# Side-chain swaps in a nanobody against a bacterial nucleoside phosphorylase domain-containing protein

Our target is a bacterial nucleoside phosphorylase domain-containing protein: MVQGIPLTGIIIATDLEAEPFIKALKMQEIEDRPFPVYGCDNIFLSISGIGKANAAMATAYMCSKFDPKWIMNLGAAGATQASRELGDIYHIEKVIEPDRPHPASGTPYVQIPDVLPGFKKAVLATQDRAVDDIETFRQIAPLADLVDMEGASVVQASKRFGKRCLLFKFVSDTPIHAGQRELIMEHVKHYGAPFCEFISNEVIPVLAPRNDKKRCYVLI

Our starting binder is this nanobody, numbered sequentially along its chain: QVQLQESGGGLVQAGGSLRLSCAASGFTFSDATMGWYRQAPGKEREFVAAIFSDGYTAYADSVKGRFTISRDNAKNTVYLQMNSLKPEDTAVYYCAAHAEVGGISYDYWGQGTQVTVSS

Computed backbone of the complex, before any changes:
């Protein structure tokens, strides 16, 4: 029986969201084009850029270049209800695309990621237009708990390559923070560290167990 | 009503084997992701193994190669075959399910079964 450590490819949209992981996992930059890629042990992390096209391209590159067993999309999300707490962490069980309706039915496309029991769950809405006003939050709230700009496209691209895909998001803003871009960036910085600690301790060991010896990247 | 009932725990010597079972009811078993978690005294609950609805499996590194998760959709039962048991495998083992009931997805937990591995 062939026994190997599974490779995990992490897709994160921005440097701000990725920095805690790069530091905590002591990752080294492997490539800077077409996307920044960092590696340590059996984990690769790519910074995709914001939006569906960027996230899909980075995921496709990750799959083609490194052939991981797992794709994981990590990052901040807005909560659609003001009652949700900043920094709360969710495992995404369903993703809808409010900005991509089916031509015939008008209902949003749906992407279903892989889901593990034992984590708090949420429905995610992904769209390319940032949700930064209370009216848009109100329109999405009946359909989804969280909003982001990448999740659906990471799931879609992962499926195209036959890869398992897990999504975890933390709450960086709620409708009362709508339009407060600098404050939301401060929340991402502040709550990104506990999020990184949670993922590193509770999720990564399941998929990409910690190595006793540090490496800068996983050799094929 | 959703029910998960573990069985098969007990006392075993190091190097021995046990097979845990979890009988499930109250949801469409074939659509669910099933898993096993464990909690040792004074420690946080930790992931052991999962099996997805299509049969794909994932394992914690500490049990890989020794434990095998499997499912029997006809019997609505998930199993954990535990071989080459070590004292550090001593814990309460919990069956878990991620399943949809009445259009709502939720995590369900069993009551746990004790596994004790003696030297």
């Amino acid at each position: 029986m062939v026994q190997g450590i599974p490779l995990t490819g992490i897709i994160i949209a921005t440097d701000l969201e990725a920095e805690p992981f790069i530091k905590a996992l002591k990752m080294q930059e492997i490539e800077d084009r077409p996307f920044p890629v960092y590696g340590c042990d059996n984990i690769f992390l790519s910074i995709s850029g914001i939006g569906k096209a960027n996230a899909a391209m980075a995921t496709a590159y990750m799959c083609s270049k490194f052939d991981p067993k797992w794709i994981m999309n990590l990052g901040a999300a807005g909560a659609t209800q003001a009652s949700r707490e900043l920094g709360d962490i969710y495992h995404i069980e369903k993703v809808i695309e409010p900005d991509r309706p089916h031509p015939a039915s008008g209902t949003p496309y749906v992407q279903i990621p892989d889901v593990l029991p034992g984590f708090k769950k949420a429905v995610l809405a992904t769209q390319d237009r940032a949700v930064d006003d209370i009216e848009t939050f109100r329109q999405i709230a009946p359909l989804a708990d969280l909003v982001d700009m990448e999740g659906a496209s990471v799931v879609q691209a992962s499926k195209r390559f036959g890869k398992r895909c897990l999504l975890f998001k933390f709450v960086s803003d709620t409708p009362i923070h709508a339009g407060q871009r600098e404050l939301i960036m401060e929340h991402v910085k502040h709550y990104g560290a506990p999020f990184c600690e949670f993922i590193s301790n509770e999720v990564i060991p399941v998929l990409a167990p910690r190595n006793d010896k540090k490496r800068c990247y996983v050799l094929i | 009503q959703v029910q998960l009932q573990e069985s098969g725990g007990g006392l075993v010597q190091a190097g021995g084997s046990l097979r845990l079972s979890c009988a499930a009811s109250g949801f469409t078993f074939s659509d669910a992701t099933m898993g096993w978690y464990r909690q040792a005294p004074g420690k946080e609950r930790e992931f052991v193994a999962a099996i997805f609805s299509d049969g794909y499996t994932a394992y914690a590194d500490s049990v890989k190669g020794r434990f095998t998760i499997s499912r029997d959709n006809a019997k609505n039962t998930v199993y954990l075959q535990m071989n080459s048991l070590k004292p550090e495998d001593t814990a309460v083992y919990y069956c878990a399910a991620h399943a949809e009931v009445g259009g709502i997805s939720y995590d369900y937990w069993g009551q746990g079964t004790q596994v004790t591995v003696s030297s």

Every structure here is a computed model of the complex, and every binding outcome is a prediction, not a measurement.

Design 1. We begin with F52L, in the binder's CDR2, where the phenylalanine rests against the target's W70, D114 and L116. The F52L form is predicted to grip the target less tightly, so the starting sequence remains the current lead. The model gives no reliable placement for this variant, but leucine is also hydrophobic, so we can suspect that the ring's size and flat shape matter.

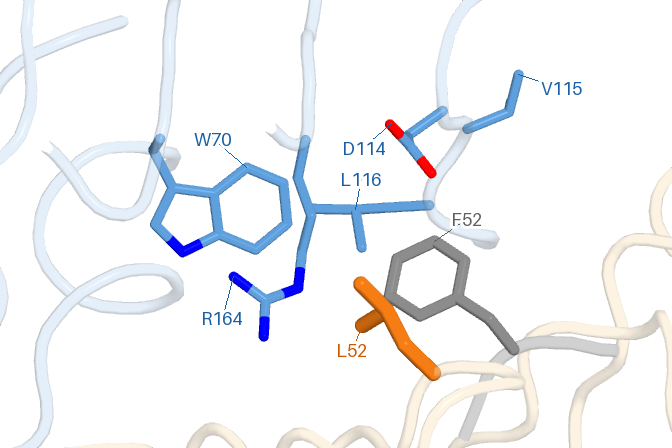
F52L, with the old side chain in gray, the new one in orange, and target residues W70, D114, V115, L116 and R164 in blue. Throughout, dashed lines are the polar contacts of just the one model drawn; the discussion ignores those that don't recur across predictions.

Design 2. Now to CDR3, and H98Y. The histidine hydrogen-bonds to the target's E93 and lies against V115, P117 and K121. This swap seems to help predicted binding, and we carry it forward. Tyrosine keeps those contacts and also packs against E93, while the binder's framework residue K64 now meets the target's P209. The larger ring probably covers this patch better while still offering a polar tip.

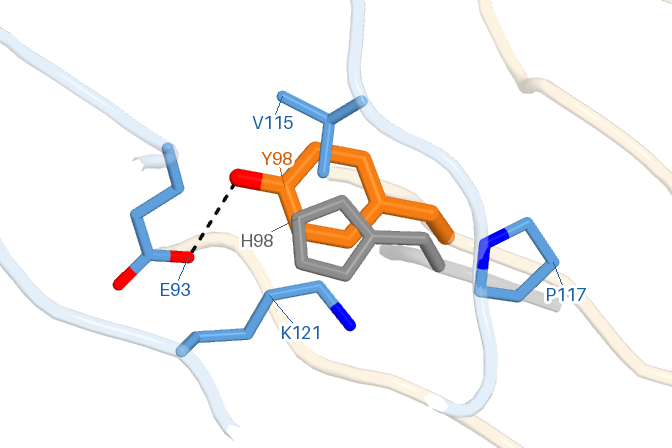
H98Y beside target residues E93, V115, P117 and K121.

Design 3. Next is F52T. In the current lead, F52 touches the target's W70, L116 and R164. With this swap, modeled binding comes out far weaker, and we keep phenylalanine. There is no trustworthy structure to inspect, but a short, polar threonine presumably replaces even less of the ring's packing than leucine does.

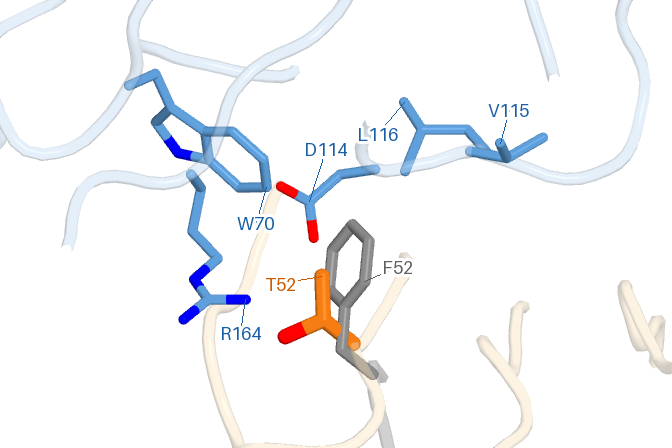
F52T amid target residues W70, D114, V115, L116 and R164.

Design 4. Consider D107E, in CDR3. The aspartate sits against the target's P117, hydrogen-bonds to the backbone of G118 and forms a salt bridge with K121. Relative to the current lead, D107E greatly weakens the predicted association. The new contacts are uncertain. Glutamate has the same charge with one more carbon, so the suggestion is that the charge must sit at a particular distance from the binder's backbone.

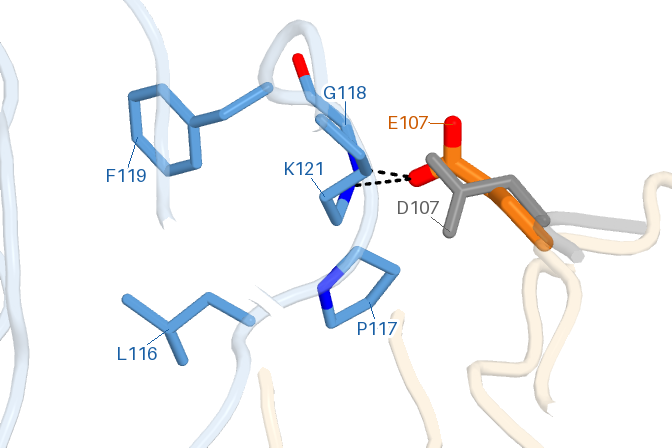
D107E along the target stretch L116, P117, G118 and F119, with K121.

Design 5. Next door in CDR3 we have Y106S, replacing a tyrosine that makes no consistent contact with the target. In this variant, the binder's predicted hold is stronger, so the current lead now carries H98Y and Y106S. Serine has no lasting partner on the target either, and the contacts don't explain the result. An effect on the loop's shape is possible, but that is a guess.

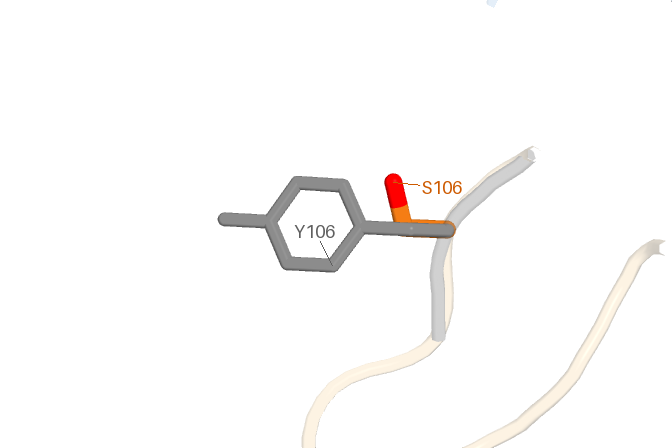
Y106S, with no target residue near enough to draw.

Design 6. D107N takes us back to the aspartate that engages the target's P117, G118 and K121. The D107N form is expected to grip far less tightly, and aspartate stays. We get no dependable geometry here. Asparagine is about the same size but neutral, which points to the salt bridge with K121 as an important part of what this position supplies.

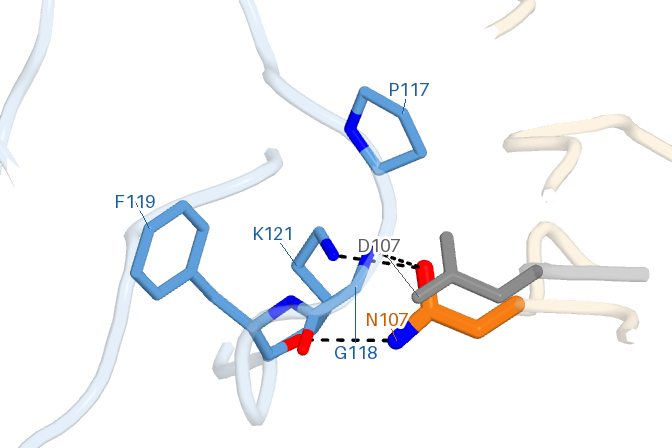
D107N near target residues P117, G118, F119 and K121.

Design 7. In CDR2, Y56N replaces a tyrosine that lies against the target's K69, W70 and R164 and hydrogen-bonds to W70. The swap seems to hurt binding in the model, so we leave it behind. Asparagine makes a hydrogen bond to K69, but the packing and the bond to W70 are gone. Apparently the new polar contact cannot make up for a broad ring against tryptophan and arginine.

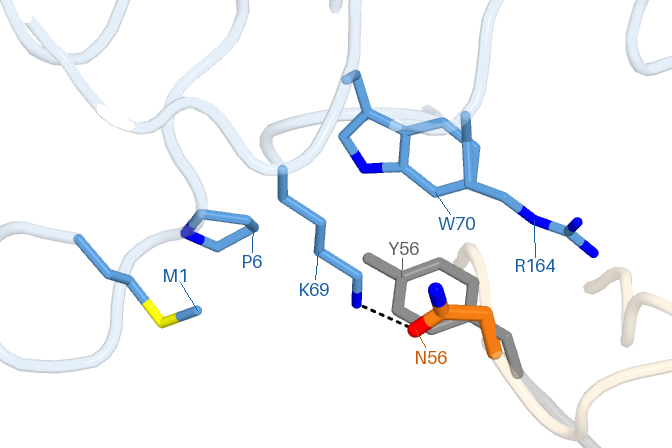
Y56N with target residues including K69, W70 and R164.

Design 8. Y98H restores the starting histidine, this time alongside S106. The tyrosine it replaces hydrogen-bonds to the target's E93 and packs against E93, V115, P117 and K121. With Y98H, computed binding comes out weaker than for the current lead, so tyrosine stays. Here histidine touches E93, V115 and P117 but misses the hydrogen bond and K121. It makes both in the starting model, so perhaps the smaller ring just reaches them less reliably.

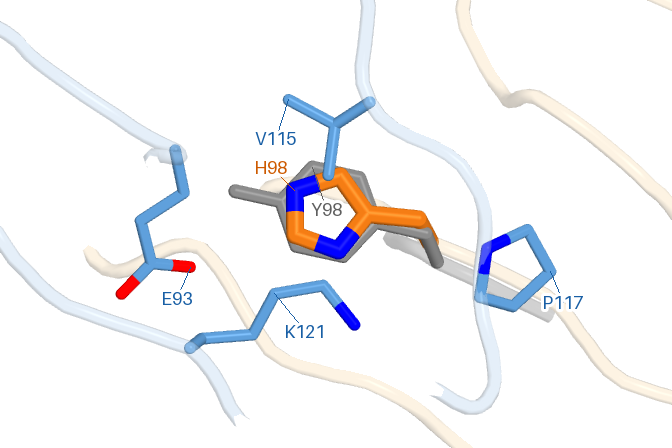
Y98H next to target residues E93, V115, P117 and K121.

Design 9. With D107S, a small hydroxyl side chain replaces the aspartate that meets the target's P117, the G118 backbone and K121. Against the current lead, this sharply weakens the modeled association. The variant finds no convincing bound position. Serine can form hydrogen bonds, but it is shorter and uncharged, so it probably cannot serve both the backbone and the lysine.

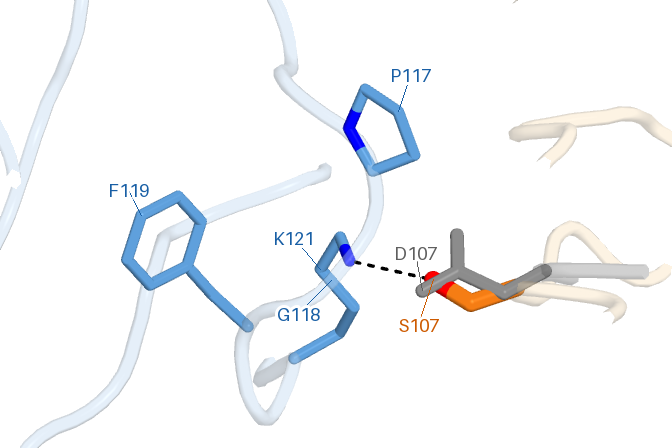
D107S facing target residues P117, G118, F119 and K121.

Design 10. D107E comes up again, now with serine as its neighbor at 106. The aspartate still contacts the target's P117, G118 and K121. In this variant, the predicted hold on the target is far weaker, and the current lead stands. Again we cannot trust any modeled contacts, but shrinking the neighbor doesn't seem to make the longer acid acceptable.

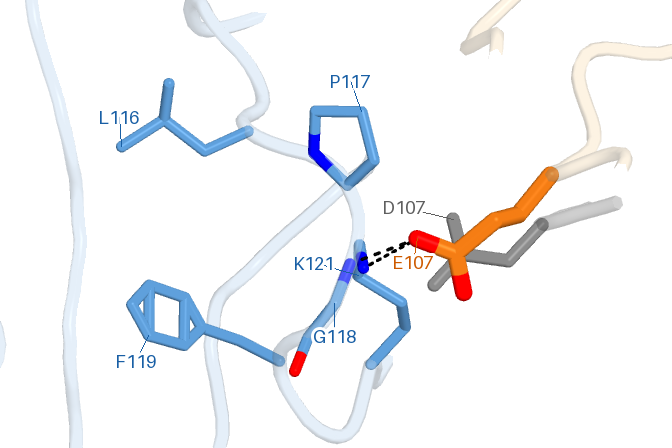
D107E beside target residues L116, P117, G118, F119 and K121.

Design 11. Y56F removes just the hydroxyl from the CDR2 tyrosine, which touches the target's K69, W70 and R164 and hydrogen-bonds to W70. The Y56F form is predicted to grip about as tightly, and the current lead keeps its tyrosine. Phenylalanine stays against W70 and R164 while losing K69 and the hydrogen bond. Set beside Y56N, this suggests that the ring does most of the work in this background.

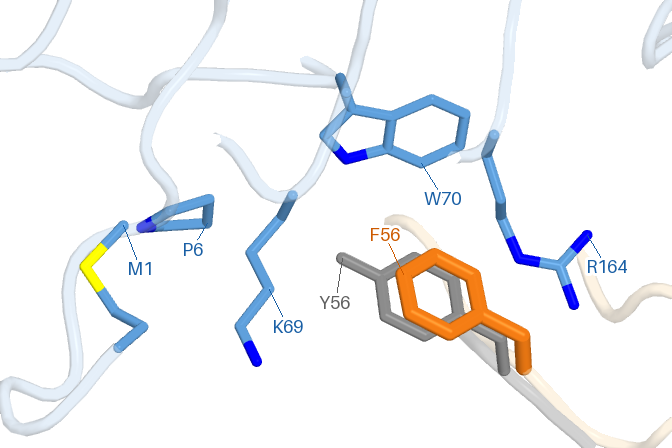
Y56F among target residues including K69, W70 and R164.

Design 12. Now take Y98R, at the CDR3 tyrosine that bonds to the target's E93 and covers V115, P117 and K121. The swap seems to hurt predicted binding badly, and we drop it. You might picture arginine pairing with E93, but no reliable arrangement emerges. Plausibly, a flexible chain loses the ring's fit over valine and proline while bringing positive charge close to K121.

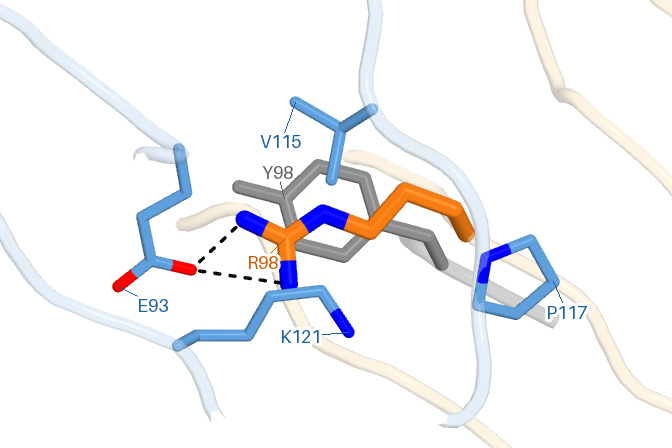
Y98R with target residues E93, V115, P117 and K121.

Design 13. A58L changes a CDR2 alanine that only grazes the target's V206. With A58L, predicted binding comes out far stronger, and the swap joins H98Y and Y106S in the current lead. Leucine reaches the target's W70 on a strand, L116 in a loop, and V206 and L207 in a helix. These form a hydrophobic patch, and leucine likely fills space over it that alanine leaves empty.

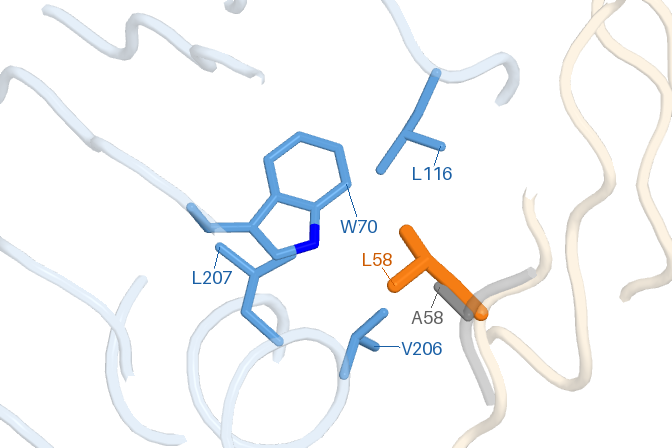
A58L beside target residues W70, L116, V206 and L207.

Design 14. We revisit Y56F with L58 in place. The tyrosine now packs against the target's W70 and R164 and still hydrogen-bonds to W70. Relative to the current lead, the swap weakens the computed association, so Y56 stays. Phenylalanine touches K69, W70 and R164 but lacks the hydrogen bond. That bond may count for more with leucine nearby, though the contacts don't tell us why losing it is harmless in design 11.

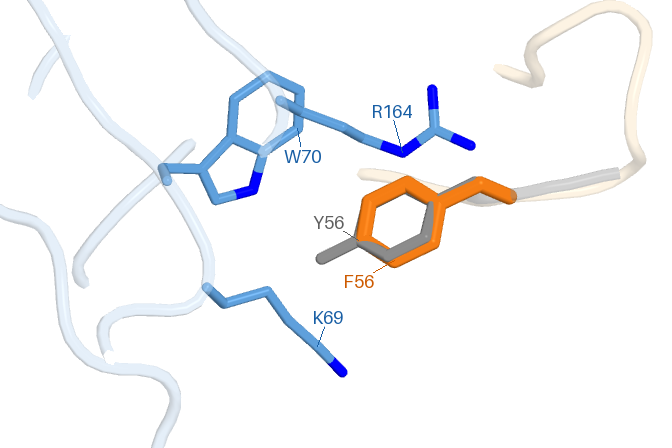
Y56F near target residues K69, W70 and R164.

Design 15. Y59F takes the hydroxyl off another CDR2 tyrosine, one that just brushes the target's P205 and V206. In this variant, the binder's modeled hold is essentially unchanged, and the swap is not carried forward. Phenylalanine skims the same residues, so the hydroxyl probably contributes little at this edge of the interface.

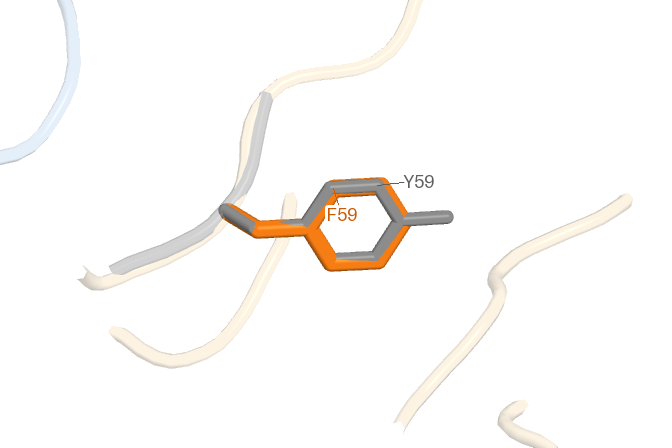
Y59F, with no target residue close enough to appear.

Design 16. D107T puts a branched, neutral side chain where aspartate contacts the target's P117, G118 and K121. The D107T form is predicted to grip far less tightly, so we keep D107. Its placement is too uncertain to read contacts from. Like asparagine and serine, threonine cannot form the salt bridge, and together with glutamate they suggest that both charge and length matter here.

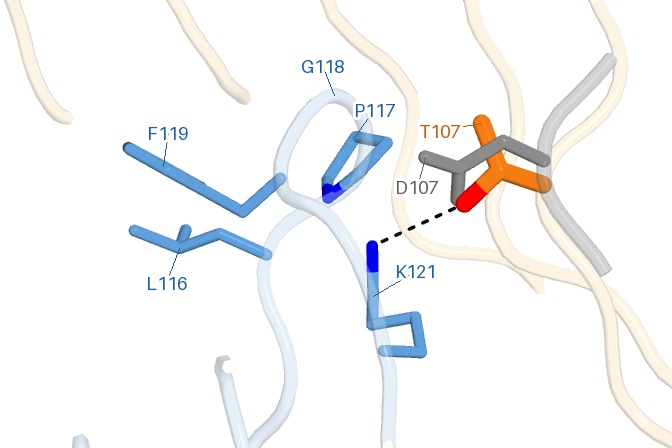
D107T alongside target residues L116, P117, G118, F119 and K121.

Design 17. L58F exchanges the CDR2 leucine, which nestles against the target's W70, L116, V206 and L207, for an aromatic ring. This seems to hurt modeled binding a great deal, and leucine stays. Phenylalanine keeps W70, L116 and V206 but loses L207, while the binder's F52 picks up the target's D114 and R164. The rigid ring may be too bulky for the space, shifting the packing around it.

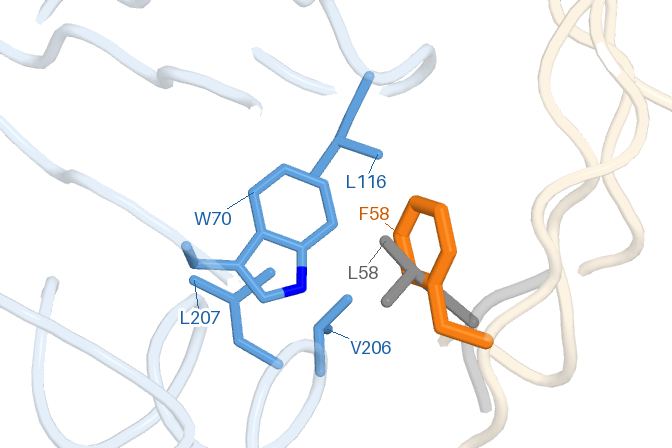
L58F amid target residues W70, L116, V206 and L207.

The best of the series is therefore design 13, which carries A58L, H98Y and Y106S. It is predicted to bind far more strongly than the start, and its interface is modeled with confidence.

Here is its sequence: QVQLQESGGGLVQAGGSLRLSCAASGFTFSDATMGWYRQAPGKEREFVAAIFSDGYTLYADSVKGRFTISRDNAKNTVYLQMNSLKPEDTAVYYCAAYAEVGGISSDYWGQGTQVTVSS

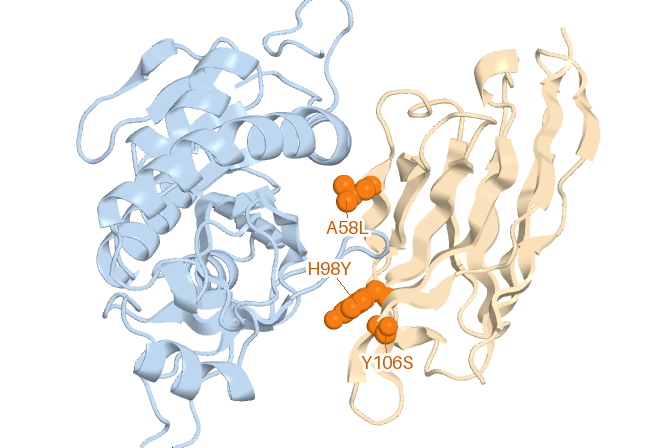
The whole final complex, with the target in pale blue, the binder in pale orange, and the changed side chains L58, Y98 and S106 as orange spheres.

So what does this target want from a binder? Around its P117 loop, the predictions favor a short acid at binder position 107, with aspartate reaching both the target's G118 backbone and K121. At position 98 they favor tyrosine, a ring to cover the target's V115 and P117 with a polar tip for E93. The binder's T33, Y37, A96 and W109 also line this loop, though no swap tests them.

At the target's W70, L116, V206 and L207, the predictions favor a medium-sized hydrophobic side chain at binder position 58, with leucine far ahead of alanine and phenylalanine. Nearby they favor aromatic rings: phenylalanine at 52, and tyrosine at 56, whose hydroxyl appears useful once L58 is present. The binder's D54 pairs with the target's R164, and its F47 rests on V206, both untested. Away from any regular contact, serine is preferred to tyrosine at 106, for reasons we cannot see.

The changes to avoid, by these predictions, are altering the charge or length of D107, giving up the rings at 52 and 56, putting arginine or histidine at 98, and underfilling or overfilling the space at 58.